# An antibody Fv against a minor tail protein

A glutamate on a strand, with arginines nearby, is the most distinctive residue of this site on a minor tail protein from a bacterial source. Small side chains surround it, and the site extends to the target's N-terminus.

Target sequence: MSNIKIKDPQALKDYVIEWEDWLDGDTIATSTWTAPAGITVENESSTQTTATIWLSGGTLGAEYALVNHIITAAGREQDQTLTIRIRSR

Starting Fv: VH: QVQLQESGPGLVKPSQTLSLTCSFSGFSLSDDDYEVGWIRQPSGKGLEWLAHIDSDDKTDYNPSLKSRLTISKDTSKNQVSLKITSVTAADTAVYFCAHRSFDPLYRYYWGQGTLVTVSS VL: DIQMTQSTSSLSASVGDRVTITCRASQSVNGALNWYQQKPGKAVKLLIYYANNLNSGVPSRFSGSGSGTDYTLTISSLQQEDFATYFCQQIYLLPYTFGQGTKLEIK

Predicted structure:
């Protein structure tokens, strides 16, 4: 699963990080996202193994690094980065 | 450990096409979450980003050169190529390829560079 | 294009000194700013990515800071092997532009 994704500046679109392989039978207890300026977070959610973010906006030609931080039921913590590139395609 | 080797012609005449190849070991171009880019540096000058191609074959080009640049990937040979058409003396530089990985860890490796001279 | 300016092109320092190198962007780059070290005849090395993240294998004497338009690379205690050219690059907005570099020389 690639964590580099394309977004049209006018789209409202969801993106998912699949944590199952890293979790190795553990589950997500909390999921938080950190977004840079210039892209709008419309919603966030998670399941036991996935973290989802809904994004709108962004400047054509720009790149945004969105960091998902999880805390697991077993007390482990990890970051993964979703890289969003704004293109007109 | 990721290693990159640039290969180029050394000398190219004006108006011809410059072709560069970057060969890789220590990773496969069939992997996910990477990009390969080309950067150049004229002698004693600054660095200029030219183009990149990612693991999904998406490309971006420096707009100042975009009509002359083509980046391509050959997964079976584990190589990335750059072509620059209609070269002039302004294209004389050391050309670097670089591999950026985004997952599991952020890593960015550059080759040692290859000198290309445009001269009649 | 976002212009990256390193106001100092050459800096003289002695082993053991604390050195700072600055980089200014013509508009905010949202922390999407890398620092590199270049020595003659050697591959360019990534030191710091996304403003303040130390790359694996880079000595802890290197650090980065800054936000928006203003960024700083710091070497806390200069070593003999640190004499090199340092440059920044923004990776926020295409095309990904570089500063012109700061050459760090022995005083």
């Amino acid at each position: 699963m690639s964590n580099i994704k394309i977004k049209d500046p006018q789209a409202l679109k969801d993106y998912v990080i699949e944590w199952e392989d890293w979790l190795d039978g553990d589950t997500i207890a909390t999921s938080t996202w950190t977004a840079p300026a210039g892209i709008t977070v419309e919603n966030e959610s998670s399941t036991q193994t996935t973290a989802t973010i809904w994004l709108s906006g962004g400047t054509l030609g720009a790149e945004y690094a969105l960091v998902n931080h999880i805390i697991t039921a077993a007390g482990r913590e990890q970051d993964q980065t979703l890289t969003i590139r704004i293109r007109s395609r | 450990q990721v290693q990159l080797q640039e290969s180029g012609p050394g000398l190219v005449k004006p108006s011809q096409t410059l072709s560069l190849t970057c060969s890789f070991s220590g990773f496969s171009l069939s992997d996910d979450d990477y990009e390969v880019g080309w950067i150049r540096q004229p002698s004693g000058k600054g660095l200029e980003w030219l183009a990149h191609i990612d693991s999904d074959d998406k490309t971006d080009y420096n707009p100042s050169l975009k009509s002359r640049l083509t980046i391509s990937k050959d997964t079976s040979k584990n190589q990335v190529s750059l072509k620059i058409t209609s070269v002039t003396a302004a294209d004389t530089a050391v050309y670097f390829c670089a591999h950026r990985s985004f997952d599991p860890l952020y890593r960015y490796y550059w080759g040692q560079g290859t000198l290309v001279t445009v001269s009649s | 294009d976002i212009q990256m300016t390193q106001s100092t092109s050459s800096l003289s320092a002695s082993v053991g000194d604390r050195v700072t190198i600055t980089c200014r962007a013509s508009q905010s780059v949202n922390g999407a700013l890398n620092w590199y070290q270049q020595k003659p005849g050697k591959a360019v090395k990534l030191l710091i990515y996304y403003a303040n993240n130390l790359n694996s294998g880079v000595p802890s004497r290197f650090s980065g800071s800054g936000s928006g338009t203003d960024y700083t690379l710091t070497i806390s205690s200069l070593q003999q092997e640190d004499f090199a050219t340092y440059f920044c690059q923004q990776i926020y907005l295409l095309p990904y532009t570089f500063g012109q570099g700061t050459k760090l020389e022995i005083k």

Numbering is sequential along each chain, and binder residues are marked VH or VL. Initially, VL Tyr50 and VL Tyr96 hydrogen-bond to that glutamate, target Glu63, while VH Glu35 and VH Asp60 form salt bridges with target Arg85 and Arg87, respectively.

Each round ranks a variant against the reference, the best design so far. All structures and binding outcomes are computed, and none has been measured.

## The VH loops and VL CDR3

Round 1. Following VH Tyr34 to Phe, VH Pro104 to Ser and VL Pro95 to Val, the Fv is predicted to bind more tightly. Either ring at VH 34 only grazes target Ile4, and the other positions make no lasting contact. Elsewhere, VH Phe102 gains packing against target Thr83 and Arg85, while VL Tyr50 loses its hold on target Glu63 and Ala65. Removing the prolines may let the loops resettle. All three substitutions enter the reference.

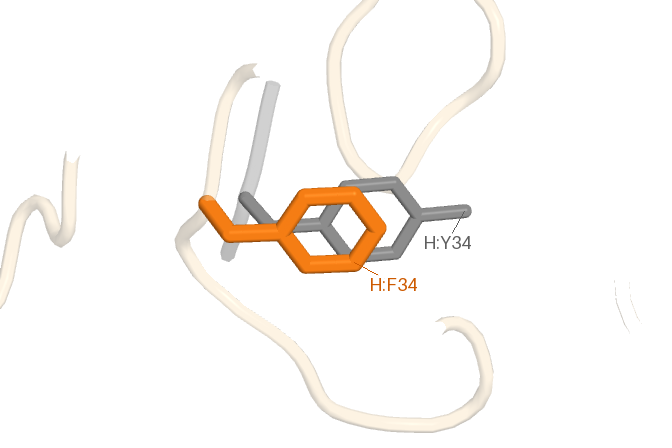
VH Tyr34 to Phe, old side chain gray and new orange, with no target residue (blue in other close-ups) near enough to draw. Here and below, any dashes link polar atoms that lie close in one sampled model; a bond that most other predictions lack is treated as absent in the text.

Round 2. With VH Asp33 to Asn and VL Tyr92 to Phe, binding is expected to increase. VH Asn33 trades a hydrogen bond to target Ser2 for one to the backbone of target Met1. VL Phe92, lacking a hydroxyl, loses the bond to target Tyr64 but adds packing against target Glu63. Either substitution could be responsible, and both are kept.

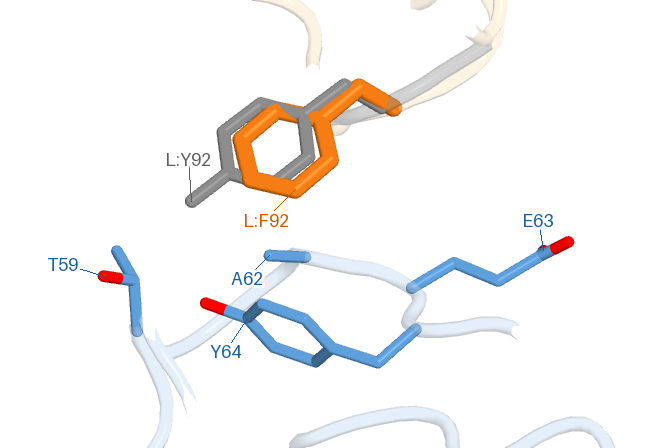
VL Tyr92 to Phe, beside target Ala62, Glu63 and Tyr64.

## Around target Glu63

Round 3. For VH Leu105 to Ile with VL Ile91 to Asn, predicted binding is on par with the reference. VH 105 loses its glancing contact with target Ala65 and Thr81, and VL 91 still just brushes target Glu63. Such marginal contacts probably contribute little. The reference stands.

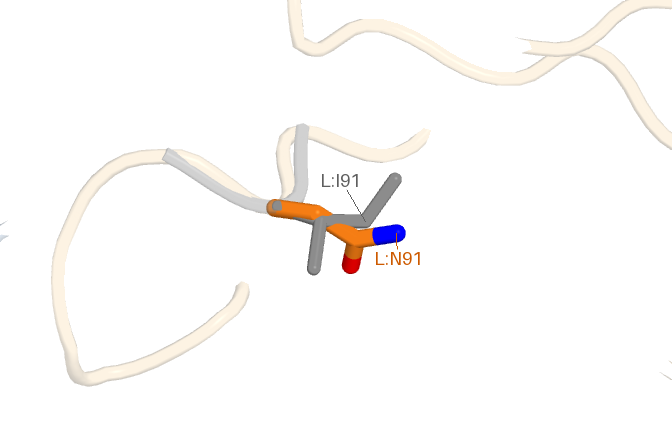
VL Ile91 to Asn, with no target residue close enough to draw.

Round 4. VH Tyr106 to Arg with VL Tyr50 to Asn is modelled as affinity-neutral. The hydrogen bond and packing between VH Tyr106 and target Glu63 disappear, as does the light touch of VL Tyr50 on target Ala65. The contacts do not explain why this is tolerated. Neither substitution is kept.

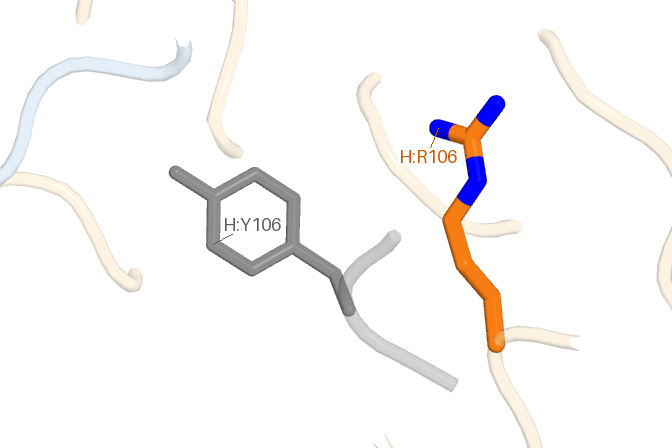
VH Tyr106 to Arg, with the old binder overlaid on the new pose and no target residue in range.

## The two CDR3 loops against the strands

Round 5. Following VH Phe102 to Glu, VL Phe92 to Glu and VL Leu93 to His, the Fv is predicted to bind far less tightly. In the reference, VH Phe102 lies against target Ile4, Thr83 and Arg85, and the VL pair covers target Gly61 through Tyr64. The variant cannot be placed reliably. Lost nonpolar packing and a new carboxylate near target Glu63 are plausible causes.

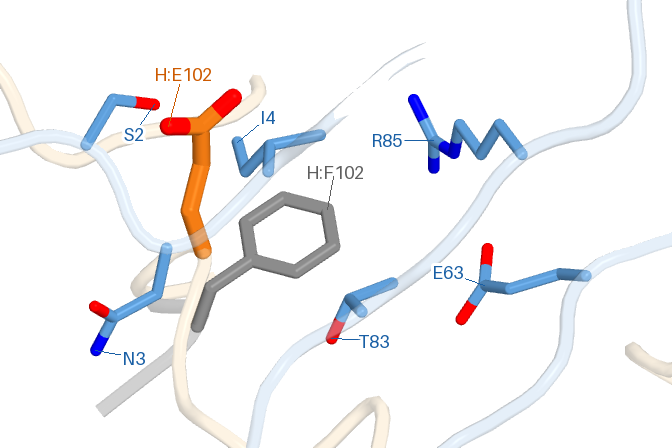
VH Phe102 to Glu, overlaid on the earlier pose near target Ile4, Thr83 and Arg85.

Round 6. With VH Phe34 to Ile and VL Leu93 to Gln, binding is expected to decrease. VH 34 still grazes target Ile4 and VL 93 still rests on target Gly61 and Ala62, so the contacts offer no clear reason. An amide may suit that small nonpolar patch less well than leucine.

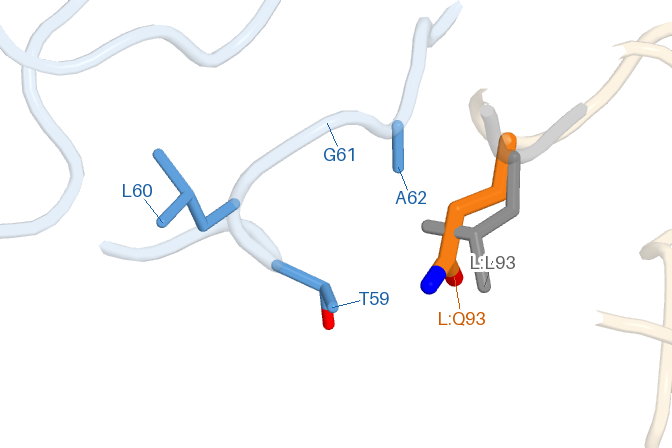
VL Leu93 to Gln, beside target Leu60, Gly61 and Ala62.

Round 7. For VH Arg100 to Tyr with VL Leu94 to Gln, computed binding is far weaker. VH Arg100 forms a salt bridge with target Glu63 in the reference, though it also sits near the like charge of target Arg85. VL Leu94 bonds to target Gly61, backbone to backbone. No dependable pose emerges for the variant, so blaming the lost charge pair remains a guess.

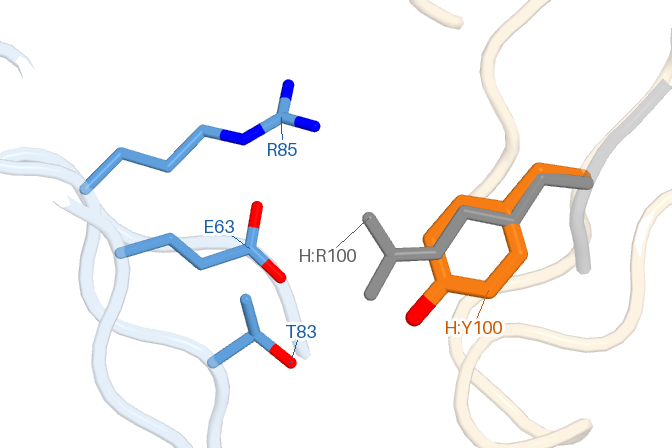
VH Arg100 to Tyr, overlaid on the earlier pose near target Glu63, Thr83 and Arg85.

Round 8. VH Phe102 to Gly with VL Phe92 to Tyr is predicted to enhance affinity. Glycine gives up the ring's packing, while VL Tyr92 regains its hydrogen bond to target Tyr64. New hydrogen bonds join VH Asp32 to target Ser2, VH His52 to target Arg85, and VH Arg100 to target Thr83. Some contacts go, including the salt bridge from VH Arg100 to target Glu63. Shedding bulk may let VH reseat, although neither substitution is tested alone. This variant becomes the reference.

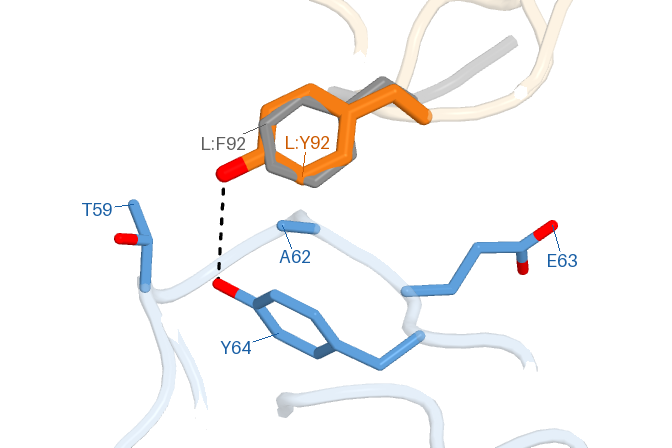
VL Phe92 to Tyr, beside target Ala62, Glu63 and Tyr64.

Round 9. Following VH Leu105 to Tyr and VH Tyr106 to Leu, the Fv is predicted to bind much less tightly. VH Tyr105 merely skims target Thr83, and VH Leu106 loses the bond and packing to target Glu63. VH Asp32 also releases the target's N-terminus. Since round 4 tolerates losing VH Tyr106, the cause may be the bulkier VH 105 or the wider rearrangement.

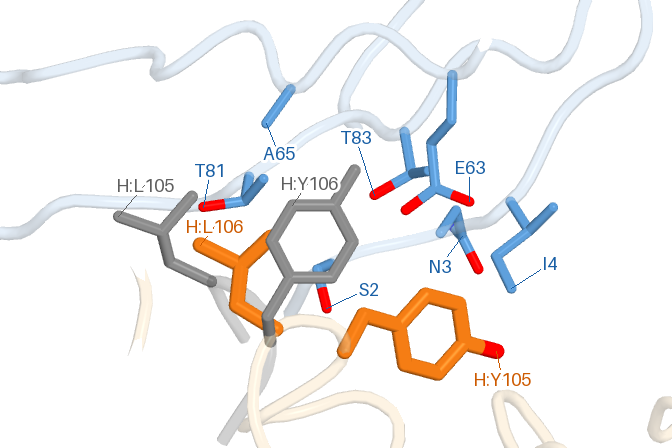
VH Leu105 to Tyr and VH Tyr106 to Leu, near target Glu63, Ala65, Thr81 and Thr83.

Round 10. With VH Asp54 to Tyr and VH Asp103 to Gly, binding is expected to fall sharply. VH Tyr54 gains packing against target Arg85, but VH 103 loses its packing against target Gln80 and its backbone bond to target Thr81. VH Asp32 again detaches, and VH Glu35 approaches the like-charged target Glu63. Glycine here may loosen a backbone that needs to stay in place.

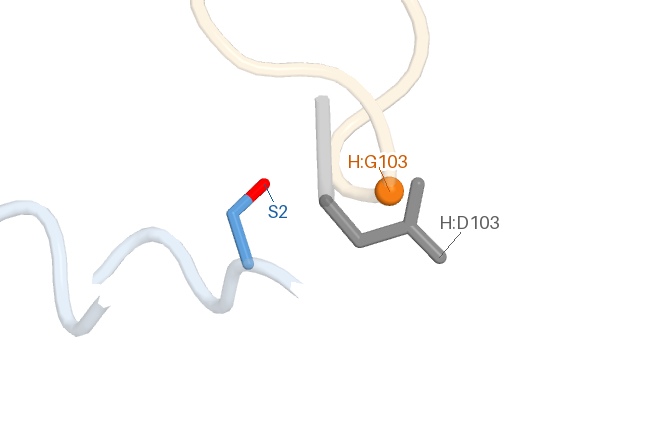
VH Asp103 to Gly near target Ser2, with the old binder overlaid on the new pose.

## The target's N-terminus, Tyr64 and Arg87

Round 11. For VH Asp32 to Glu, VH Asp56 to Thr and VL Tyr92 to Thr, modelled binding is far weaker. In the reference, VH Asp32 holds target Met1 and Ser2, VH Asp56 grazes that serine, and VL Tyr92 covers target Ala62 and Tyr64. The variant's placement is uncertain, but threonine seems too short to replace the ring.

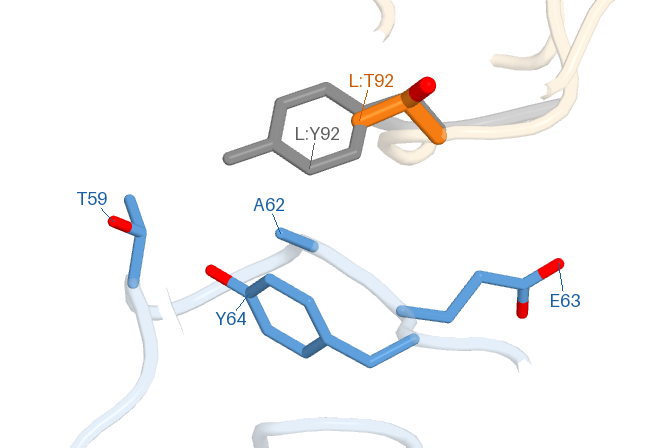
VL Tyr92 to Thr, overlaid on the earlier pose near target Ala62, Glu63 and Tyr64.

Round 12. VH Asp60 to Trp with VH Gly102 to Asn is predicted to reduce affinity greatly. Tryptophan cannot reproduce the salt bridge to target Arg87, and asparagine adds a polar side chain near target Ile4. With no trustworthy pose, either could be at fault.

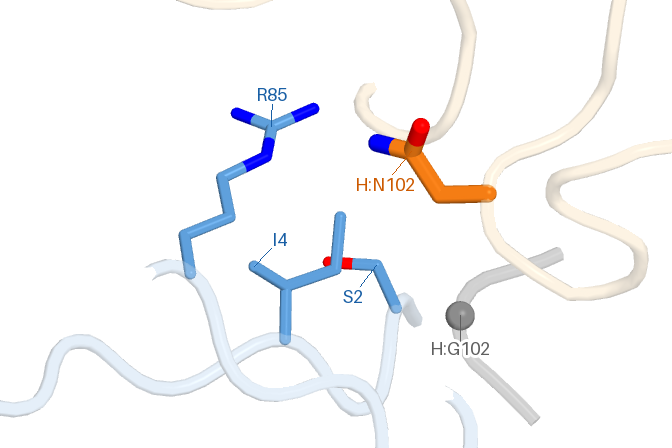
VH Gly102 to Asn, near target Ser2, Ile4 and Arg85.

Round 13. Following VH Asp32 to Asn and VL Tyr92 to Arg, the Fv is expected to bind far less tightly. The new contacts cannot be assigned. The pair removes a negative charge beside target Met1 and replaces the ring against target Ala62 and Tyr64 with a flexible cation, and both changes may be costly.

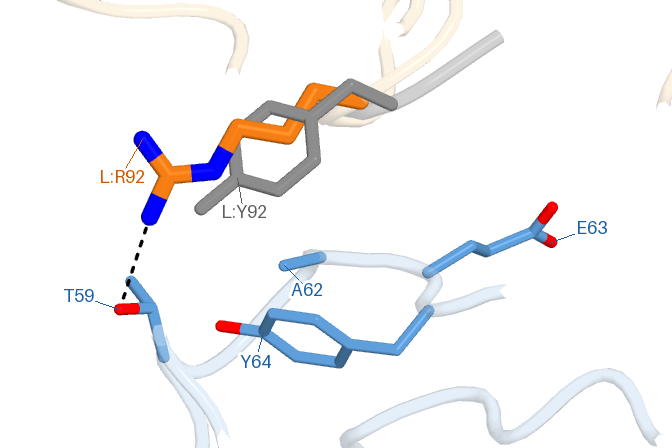
VL Tyr92 to Arg, beside target Ala62, Glu63 and Tyr64.

Round 14. With VH Gly102 to Arg and VL Tyr92 to Phe, binding is expected to drop steeply. VH Arg102 finds no stable partner, and neighbouring VH Asp103 loses target Gln80 and Thr81. VL Phe92 keeps its packing but drops the bond to target Tyr64. Because that phenylalanine is part of the gain in round 2, the arginine is the likelier cause.

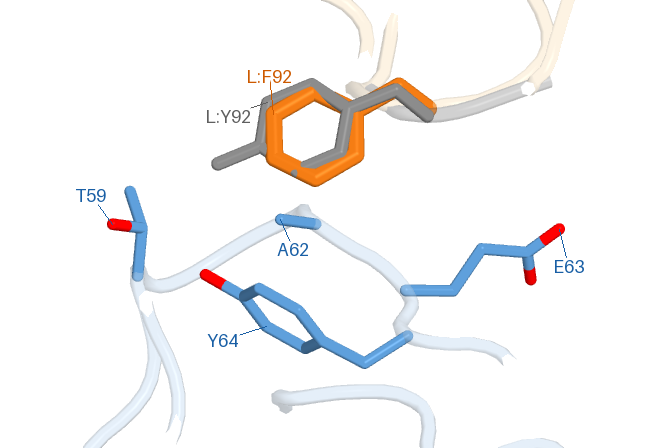
VL Tyr92 to Phe, with target Thr59, Ala62, Glu63 and Tyr64.

## VH CDR2 and its neighbours

Round 15. For VH Asp32 to Phe with VH Asp54 to Leu, predicted binding is weaker. VH Phe32 keeps the backbone bond to target Ser2 but loses the hydrogen bond and packing to target Met1. VH Leu54 now rests against target Ile4, apparently without making up the loss.

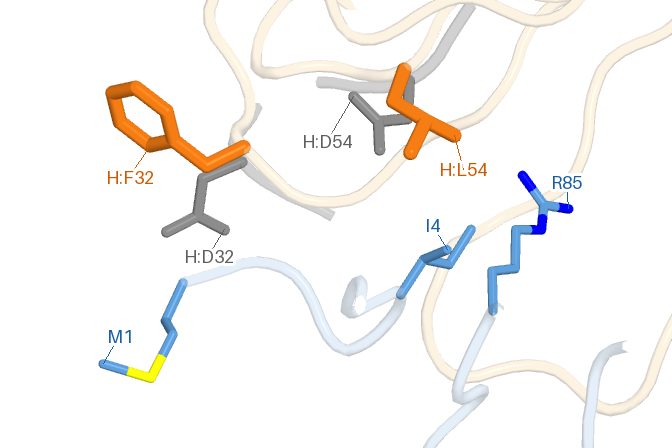
VH Asp32 to Phe and VH Asp54 to Leu, near target Met1, Ile4 and Arg85.

Round 16. Together, VH Phe34 to Pro, VH Asp60 to Asn and VH Leu105 to Ile are modelled as strongly affinity-reducing. No reliable pose results. Asparagine lacks the charge that pairs with target Arg87, and proline may distort VH CDR1. The isoleucine, tolerated in round 3, is less suspect.

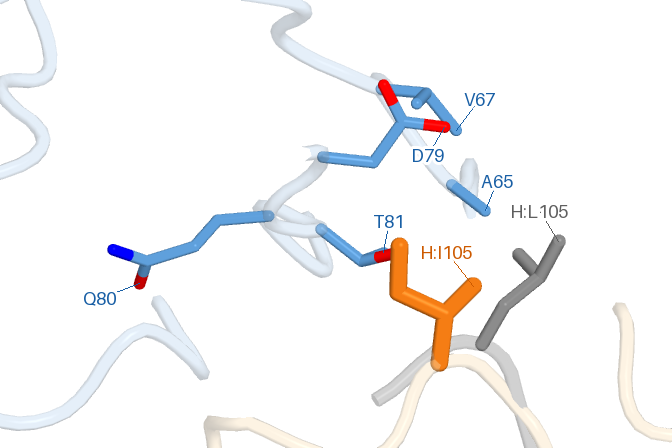
VH Leu105 to Ile, overlaid on the earlier pose near target Ala65, Val67 and Thr81.

Round 17. Following VH Asp54 to Glu and VH Ser104 to Asn, the Fv is predicted to bind far less tightly. The original residues only brush target Ile4 and Thr81, respectively, and the variant has no settled placement, so contacts do not explain the loss. Both side chains grow, which may cause crowding.

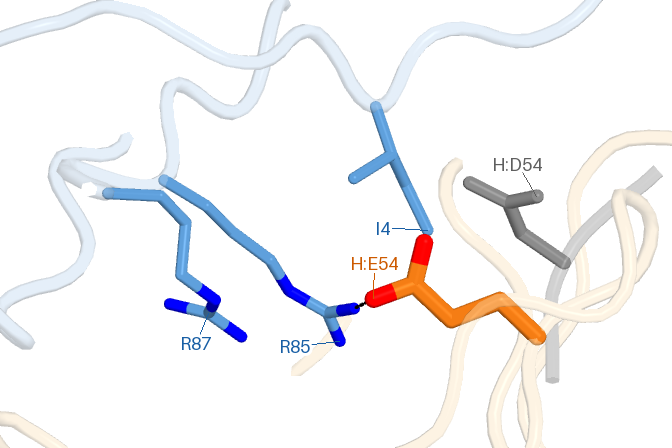
VH Asp54 to Glu, near target Ile4, Arg85 and Arg87.

## The whole interface

The round 8 design ranks best, with predicted binding far stronger than the start. It carries VH Asn33, Phe34, Gly102 and Ser104, plus VL Val95.

Final Fv: VH: QVQLQESGPGLVKPSQTLSLTCSFSGFSLSDDNFEVGWIRQPSGKGLEWLAHIDSDDKTDYNPSLKSRLTISKDTSKNQVSLKITSVTAADTAVYFCAHRSGDSLYRYYWGQGTLVTVSS VL: DIQMTQSTSSLSASVGDRVTITCRASQSVNGALNWYQQKPGKAVKLLIYYANNLNSGVPSRFSGSGSGTDYTLTISSLQQEDFATYFCQQIYLLVYTFGQGTKLEIK

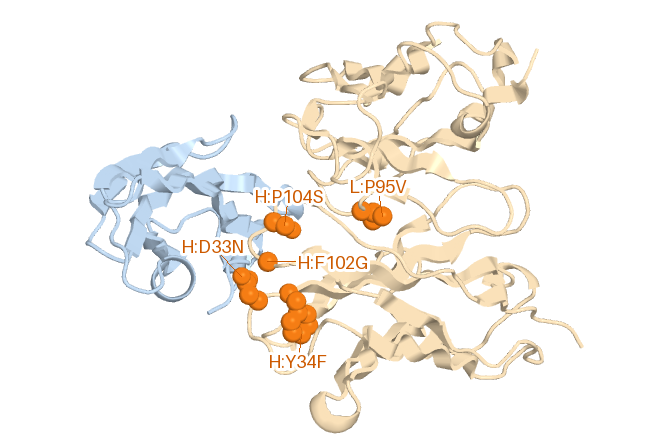
The final complex, target pale blue and binder pale orange, with side chains that differ from the start as orange spheres.

Every round combines substitutions, so preferences at single positions are inferences. Along target Gly61 to Tyr64, the predictions favor an aromatic ring at VL 92, leucine at VL 93, and backbone pairing through VL 92 and 94. At the charged centre, they favor keeping VL Tyr96 on target Glu63, VH Arg100 nearby, and acids at VH 35 and 60 facing target Arg85 and Arg87. They also favor VH Asp32 at the target's N-terminus and VH Asp103 against target Gln80 and Thr81, preceded by glycine at VH 102.

The predictions disfavor variants that remove these anchors, put charged or polar side chains at VH 102, enlarge VH Asp54, or give up the ring at VH 34.